A tryptophan in a long loop near the C-terminus was the most distinctive residue of the site on this target, a YCII-related domain-containing protein from Arenicella. The binder was a 73-residue minibinder. Every structure and outcome here came from computational prediction, and none was measured in a laboratory.

Target sequence (possibly one domain of the protein): MPVLVMCQDAENASELRQQHHAAHAEYIDTVLALVCVTGAMCQTPNAIENDTQEGTCFIFDTDDMAVARKLMKYDPYAQAGVYSEVAFVKFNPSAGYWISGIPGVMPGTGKNNG

Starting binder: DAARVLGLSPADAGRVFPFRFAAEDDDGVATLEGFMRLDPDPDSDDPDAYILSMEILYRGRTWRAFFRIRLPN

The two are predicted to dock like this:
């Protein structure tokens, strides 16, 4: 069971991300075996480039919440105060994500093409 | 291997999938639900590159997250 970590950006996060980007990238490389994926919380997939990012999302390959908390404790962005809130959710990604008869519409379906 | 953790393949591209995962947080039993969509990454030359878009409903809030992933073969 992986752990989803949702990190909300603080008000001055953009400056802190810029200042600490290299340290964060180096840190992620050192723990890469535990990182399934990292992503941006934002309104569109281009938000990182447009500086409209609202947060960071991680999915860690661990079923131990204490490991996930430790990974965030040593994250240079967390230490620098990039995030105002960090939420940890252990989840079971079992089958069942297609339900017949439901119109599968993401908000802005045509806009997600690019 | 994020694709195998979430059970995604290239055949899922262009479709919206509702999800409802059993979950646990610091407050106990929880549910992680919402919608996900898989699209080829338009900014990459790698034919195995995709963007996973997730709309996540958690504790009465809606979150949108975007992940760049690879789905080989």
């Amino acid at each position: 069971m992986p752990v989803l970590v949702m990190c909300q950006d603080a008000e001055n996060a953009s400056e802190l991300r810029q200042q600490h980007h290299a340290a964060h990238a180096e840190y992620i490389d050192t723990v890469l075996a535990l990182v399934c994926v990292t992503g941006a919380m934002c309104q569109t997939p281009n938000a990182i480039e447009n500086d409209t990012q609202e947060g960071t999302c991680f999915i860690f390959d661990t079923d131990d919440m204490a490991v996930a908390r430790k990974l965030m404790k040593y994250d240079p962005y967390a230490q620098a105060g990039v995030y105002s809130e960090v939420a940890f959710v252990k989840f079971n990604p079992s089958a069942g994500y297609w339900i017949s008869g439901i119109p599968g519409v993401m908000p802005g379906t045509g806009k997600n093409n690019g | 291997d994020a694709a195998r953790v979430l059970g995604l393949s290239p055949a899922d591209a262009g479709r919206v999938f509702p999800f409802r995962f059993a979950a646990e947080d610091d407050d106990g039993v929880a549910t992680l639900e919402g919608f996900m969509r898989l699209d080829p990454d338009p900014d990459s030359d790698d034919p195995d590159a995709y963007i996973l878009s997730m709309e996540i409903l958690y504790r009465g809030r809606t979150w949108r997250a975007f992940f760049r992933i690879r789905l080989p073969n």

At the start, the binder's first strand paired backbone to backbone with target K90 and N92, and its fourth with target A40 and C42. Binder F17 lay against that tryptophan, W98. Each step made one or two replacements in the parent sequence, meaning the best design so far, and was compared with it. Replacements always refer to binder positions.

The first step was R15N+F66W. R15 had no lasting contact, while F66 hydrogen-bonded through its backbone to target A40 and lay along C42 to P45. The mutant was classed as affinity-neutral in the prediction. N15 grazed target I102, and W66 kept the backbone bond and touched A40, C42 and P45, so a larger ring seemed to fit. Neither was kept.

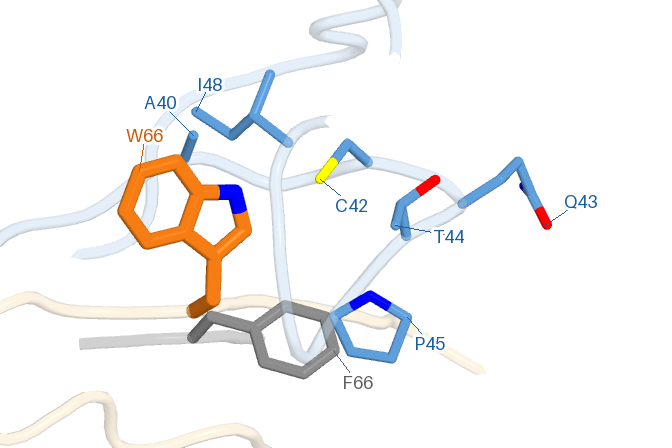
F66W near target A40, C42 and P45, with the old side chain gray, the new one orange and target residues blue. The close-ups each come from a single predicted structure, whose polar contacts are dashed; only those that persist from model to model count as bonds in the text.

In L32H+R64H, the leucine had rested on target L4 and F91, and the arginine had shared a backbone hydrogen bond with target C42. This form was predicted to grip the target less tightly and was dropped. H64 kept its bond and touched Q43, but H32 lost its contacts, the binder shifted, and the pairing with target N92 broke. A polar ring may have suited that hydrophobic patch poorly.

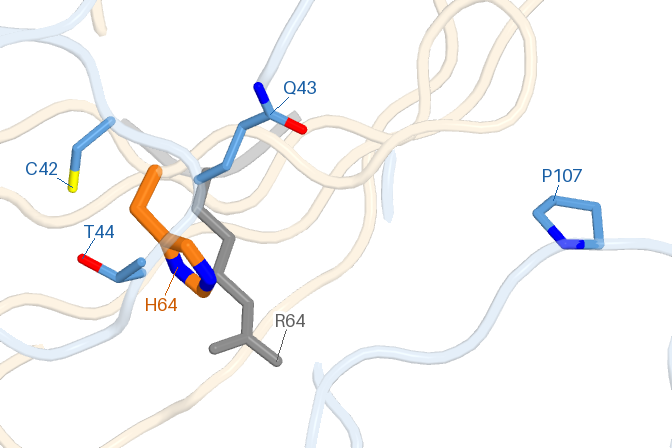
R64H beside target C42, Q43 and T44.

D26L replaced a loop aspartate that formed a salt bridge with target R69. Carrying it, the binder was expected to bind like the parent sequence, which stayed. L26 leaned on target M65 and R69, and this nonpolar contact perhaps made up for the lost charge pair.

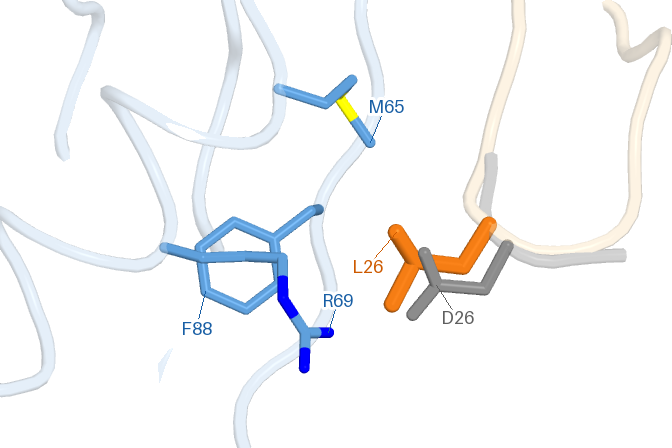
D26L with target M65, R69 and F88.

R61K+R64Y changed an arginine salt-bridged to target E85 and the arginine paired with target C42. The predicted effect on binding was an improvement, and both were carried forward. K61 gave up the bridge and only brushed target Q8 and Q43. Y64 kept the backbone bond and lay against C42, Q43 and P45. A flat ring covering that loop was a plausible cause, though neither replacement was tested alone.

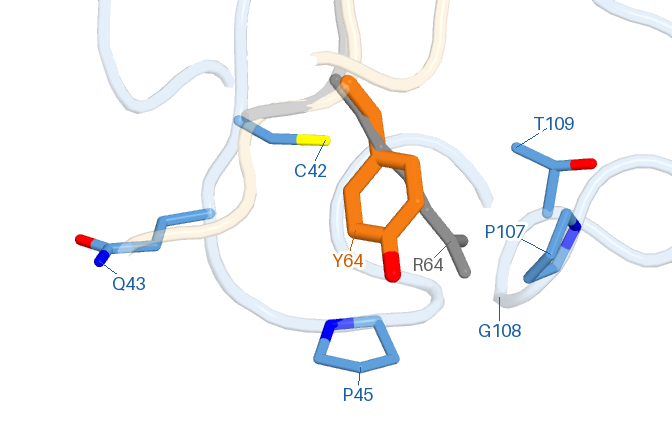
R64Y with target C42, Q43 and P45.

F17H+F21M replaced two first-strand rings, F17, by then against target G101, and F21, against target F91, N92 and P93. The pair rendered the modelled binder neither more nor less potent at binding and was not kept. H17 grazed target Y97, while M21 retained the phenylalanine's partners, suggesting that a flexible hydrophobic chain could serve there.

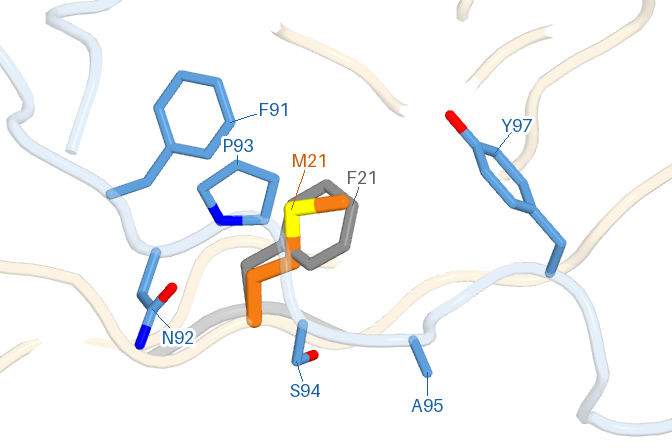
F21M near target F91, N92 and P93.

G7R put a side chain on a loop glycine that had been in faint contact with target W98. For this binder, it was predicted to help binding, and it joined the parent sequence. R7 reached target P93, S94 and W98, but too lightly for the contacts to explain the gain.

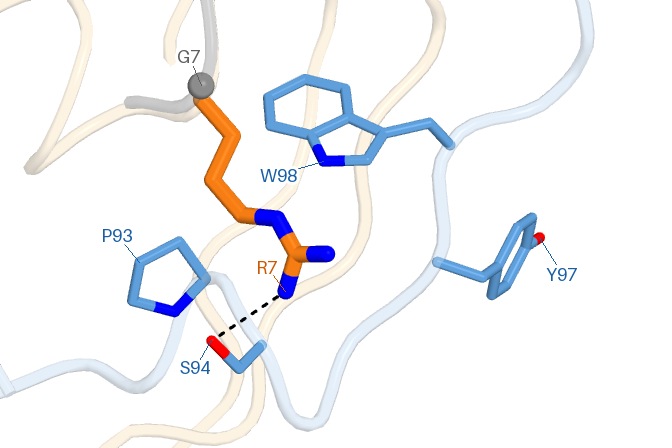
G7R near target P93, S94 and W98.

L32K+Y64F altered the leucine on target L4 and F91 and the tyrosine along target C42 to P45. The prediction classed this mutant as strongly affinity-reducing, and it was discarded. F64 kept most of the tyrosine's contacts, whereas K32 held none. The binder moved and again lost its pairing with target N92. A charge in the hydrophobic patch was the likelier culprit, though the missing hydroxyl could have contributed.

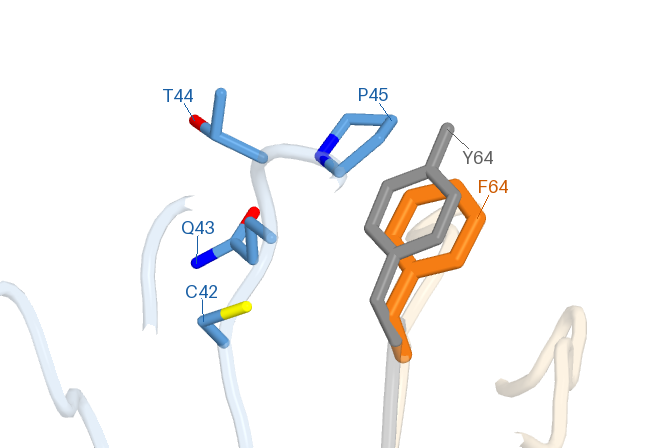
Y64F along target C42, Q43, T44 and P45.

D43V+Y64K changed a loop aspartate with no regular target partner and the same tyrosine on target C42 to P45. This form was computed to hold the target less tightly and was set aside. V43 found no partner either, and K64 kept only the backbone bond. The binder shifted and lost contacts with target M106. Removing the ring probably mattered, although an indirect effect of V43 remained possible.

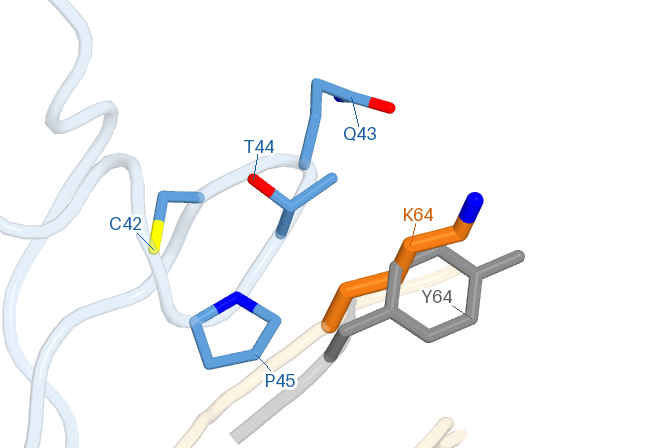
Y64K along target C42, Q43, T44 and P45.

A23E+E24I fell in the first strand, where A23 sat against target F91 and the E24 backbone bonded to target K90. Carrying both, the binder was predicted to bind far worse than the parent sequence, which stood. E23 grazed target V89, I24 lost the backbone bond, and the neighbouring bond to target N92 went too. A larger, charged residue facing F91 may have pried the strands apart, but the two replacements were not separated.

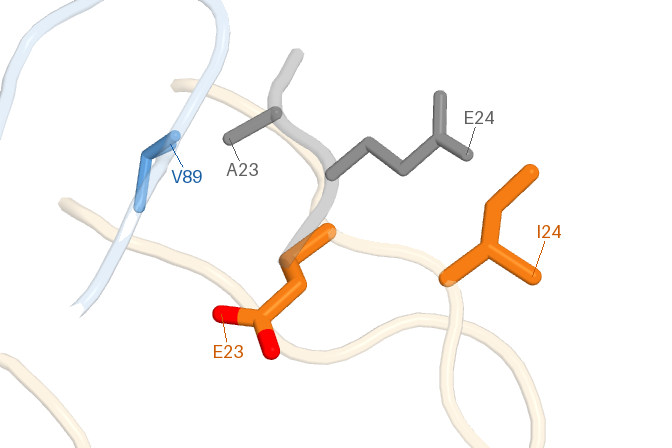
A23E+E24I near target V89, with the old binder laid onto the new pose.

L32I exchanged the leucine on target L4 and F91 for its isomer. The computed effect on binding was neutral, and leucine stayed. I32 kept both partners, as histidine and lysine had not, which suggested that aliphatic character mattered more than exact branching.

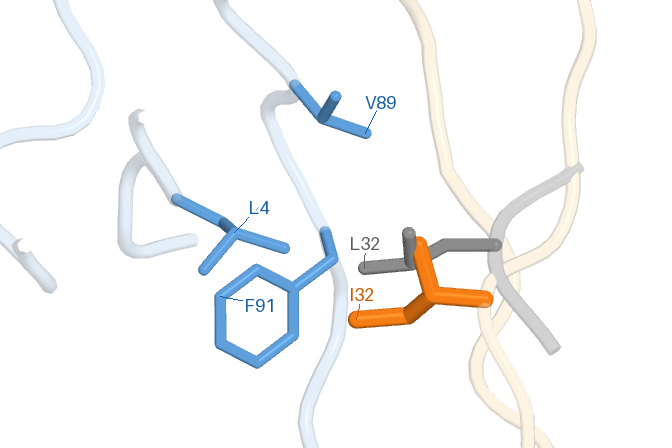
L32I with target L4, V89 and F91.

R7N shortened the arginine that brushed target P93, S94 and W98. It rendered the binder less potent in the prediction and was rejected. N7 made no lasting contact. With glycine also ranking below arginine, reach or positive charge seemed useful here, though the light contacts could not show which.

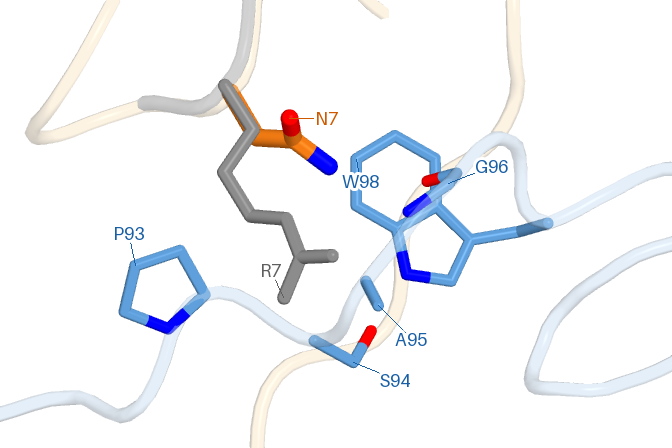
R7N near target P93, S94 and W98.

D26W+F67V replaced the aspartate bridged to target R69 and a phenylalanine spread over target V37, T38, G39 and C57. For this binder, the pair was predicted to hinder binding severely and was dropped. W26 touched target M65 and R69, as leucine had without penalty, while V67 no longer reached G39 or C57. The binder shifted, and its helix lost contact with target P2, C36 and D61. The space left by the phenylalanine was the likelier cause, although the tryptophan's bulk could not be excluded.

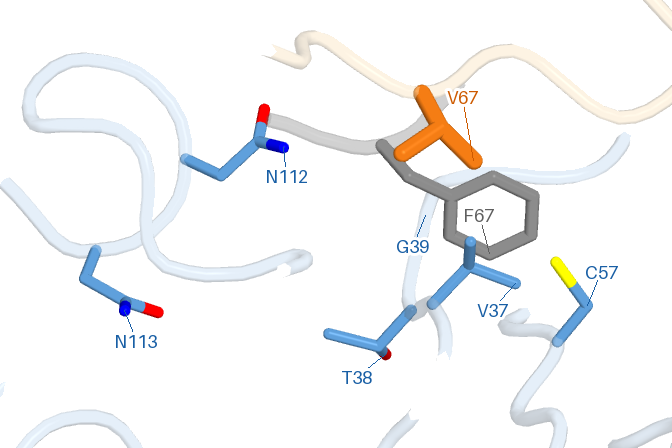
F67V with target V37, T38, G39 and C57.

F17R+F66Y changed F17, then on target W98 and G101, and F66, bonded to target A40 and resting on I48 and G108. The mutant's predicted classification was affinity-enhancing, and it became the parent sequence. R17 stayed on W98 and hydrogen-bonded to the target S94 backbone. Y66 kept the A40 bond and covered P45 and I48, while binder V16 gained a backbone bond with target I99. Arginine can both lie on an aromatic ring and donate hydrogen bonds, which may have suited this loop, but the gain belonged to the pair.

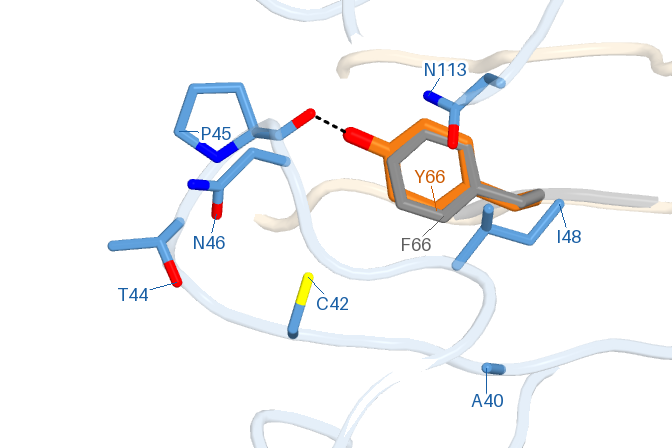
F66Y with target A40, P45 and I48.

R37S trimmed a second-strand arginine that by then only grazed target W98. This form was expected to grip just as tightly and was not adopted. S37 had no lasting contact. The bond from binder R17 to target S94 also disappeared, suggesting that it was not essential.

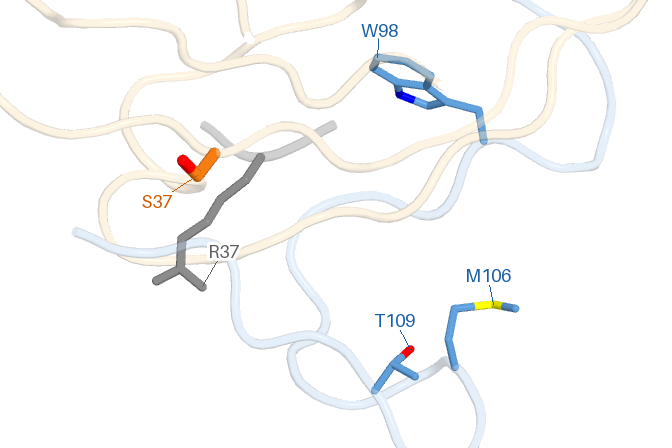
R37S near target W98 and M106.

L8V+I69N changed a leucine on target W98 and an isoleucine on target V37. Carrying these, the modelled binder bound worse than the parent sequence, which was retained. V8 fell short of W98, and N69 only skimmed target C36 and V37. The binder shifted, with its D12 and R15 also losing contacts to W98. Reduced hydrophobic cover at either position could have been responsible.

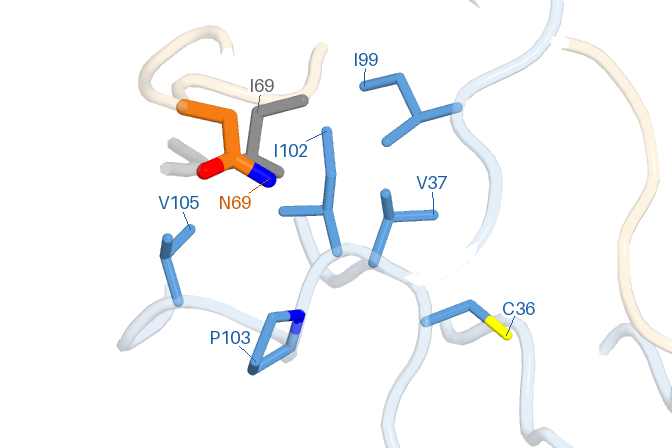
I69N near target C36 and V37.

I51V shortened a third-strand residue that no longer had a regular target partner. Its predicted effect on binding was neutral, and isoleucine remained. V51 just reached target G110, so the position appeared peripheral.

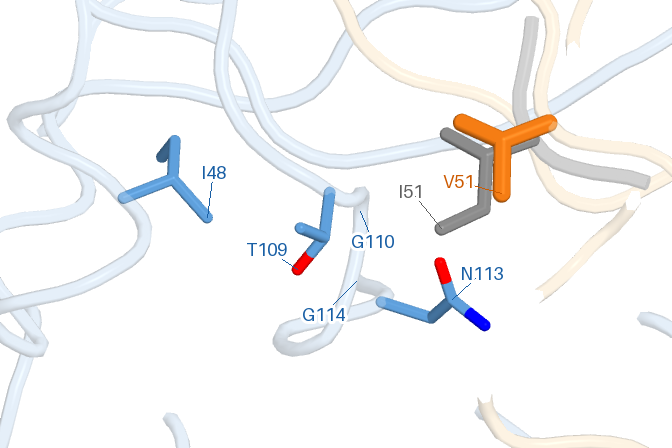
I51V near target I48 and G110.

R17H+D26E replaced the arginine on target S94 and W98 and the aspartate bridged to target R69. The pair rendered the binder less potent by prediction and was discarded. H17 only skimmed target W98 to G101, and binder D12 and R15 lost contacts with W98. E26 kept its charge but merely grazed target R69 and F88. Since leucine had forfeited that bridge harmlessly, the looser hold around W98 was the likelier explanation.

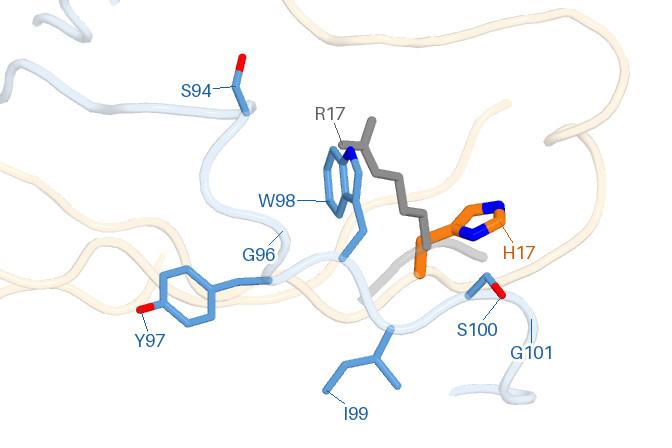
R17H near target S94, W98, I99 and G101.

L32Y+E55Q changed the leucine, then on target L4, V89 and F91, and a glutamate with no lasting contact. For this binder, the pair was computed to hinder binding greatly and was not kept. Q55 gained a hydrogen bond to the target V105 backbone and touched M106, but Y32 lost the leucine's contacts. Tyrosine was probably too large or polar for the patch, although Q55 was not tested alone.

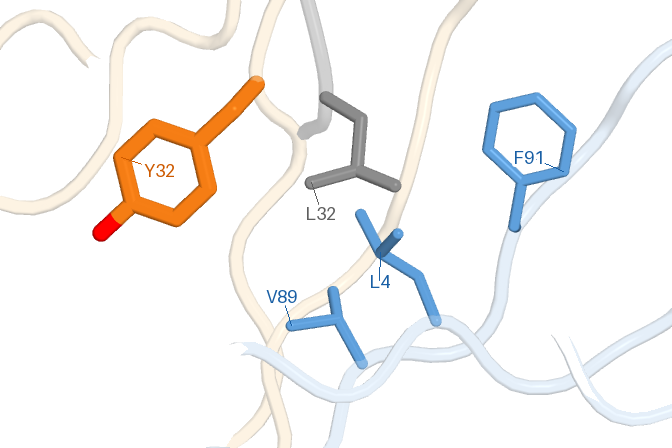
L32Y with target L4, V89 and F91.

A2W enlarged a helix alanine that lightly touched target C36 and V37. The mutant was classed as strongly affinity-reducing in the prediction and was rejected. W2 contacted target C36, V37, I59 and F91, but binder R4 lost its salt bridge to target D61, and binder V5 left target P2 and C36. The indole apparently gained its contacts by wedging the helix out of place.

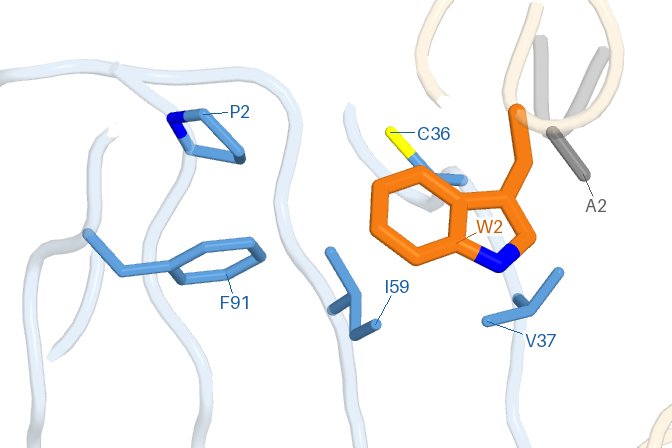
A2W among target C36, V37, I59 and F91.

The best design overall carried G7R+F17R+R61K+R64Y+F66Y. It was predicted to bind far better than the start, with a confidently modelled interface.

Final binder: DAARVLRLSPADAGRVRPFRFAAEDDDGVATLEGFMRLDPDPDSDDPDAYILSMEILYRGKTWYAYFRIRLPN

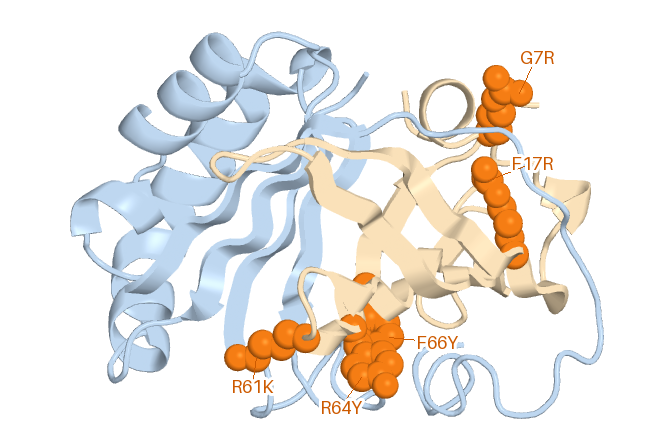
The final complex, with the target pale blue, the binder pale orange and side chains that differ from the start as orange spheres.

Overall, the predictions favored backbone pairing on both sides of the site, with binder positions 22 and 24 against target N92 and K90, and 64 and 66 against target C42 and A40. Between them, they favored leucine or isoleucine at 32 on target L4 and F91, alanine at 23, phenylalanine or methionine at 21, and phenylalanine at 67 over target G39 and C57. Aromatic residues at 64 and 66 suited the target's C42 to I48 stretch. Around target W98, the favored design combined arginines at 7 and 17 with L8, D12 and R15, while binder 26, 37 and 51 tolerated some change.

The predictions argued most directly against a bulky residue at binder position 2 and asparagine at 7. On the evidence of paired replacements, they also disfavored charged or aromatic residues at 32, glutamate at 23, lysine at 64, valine at 67 and reduced cover of target W98 and V37.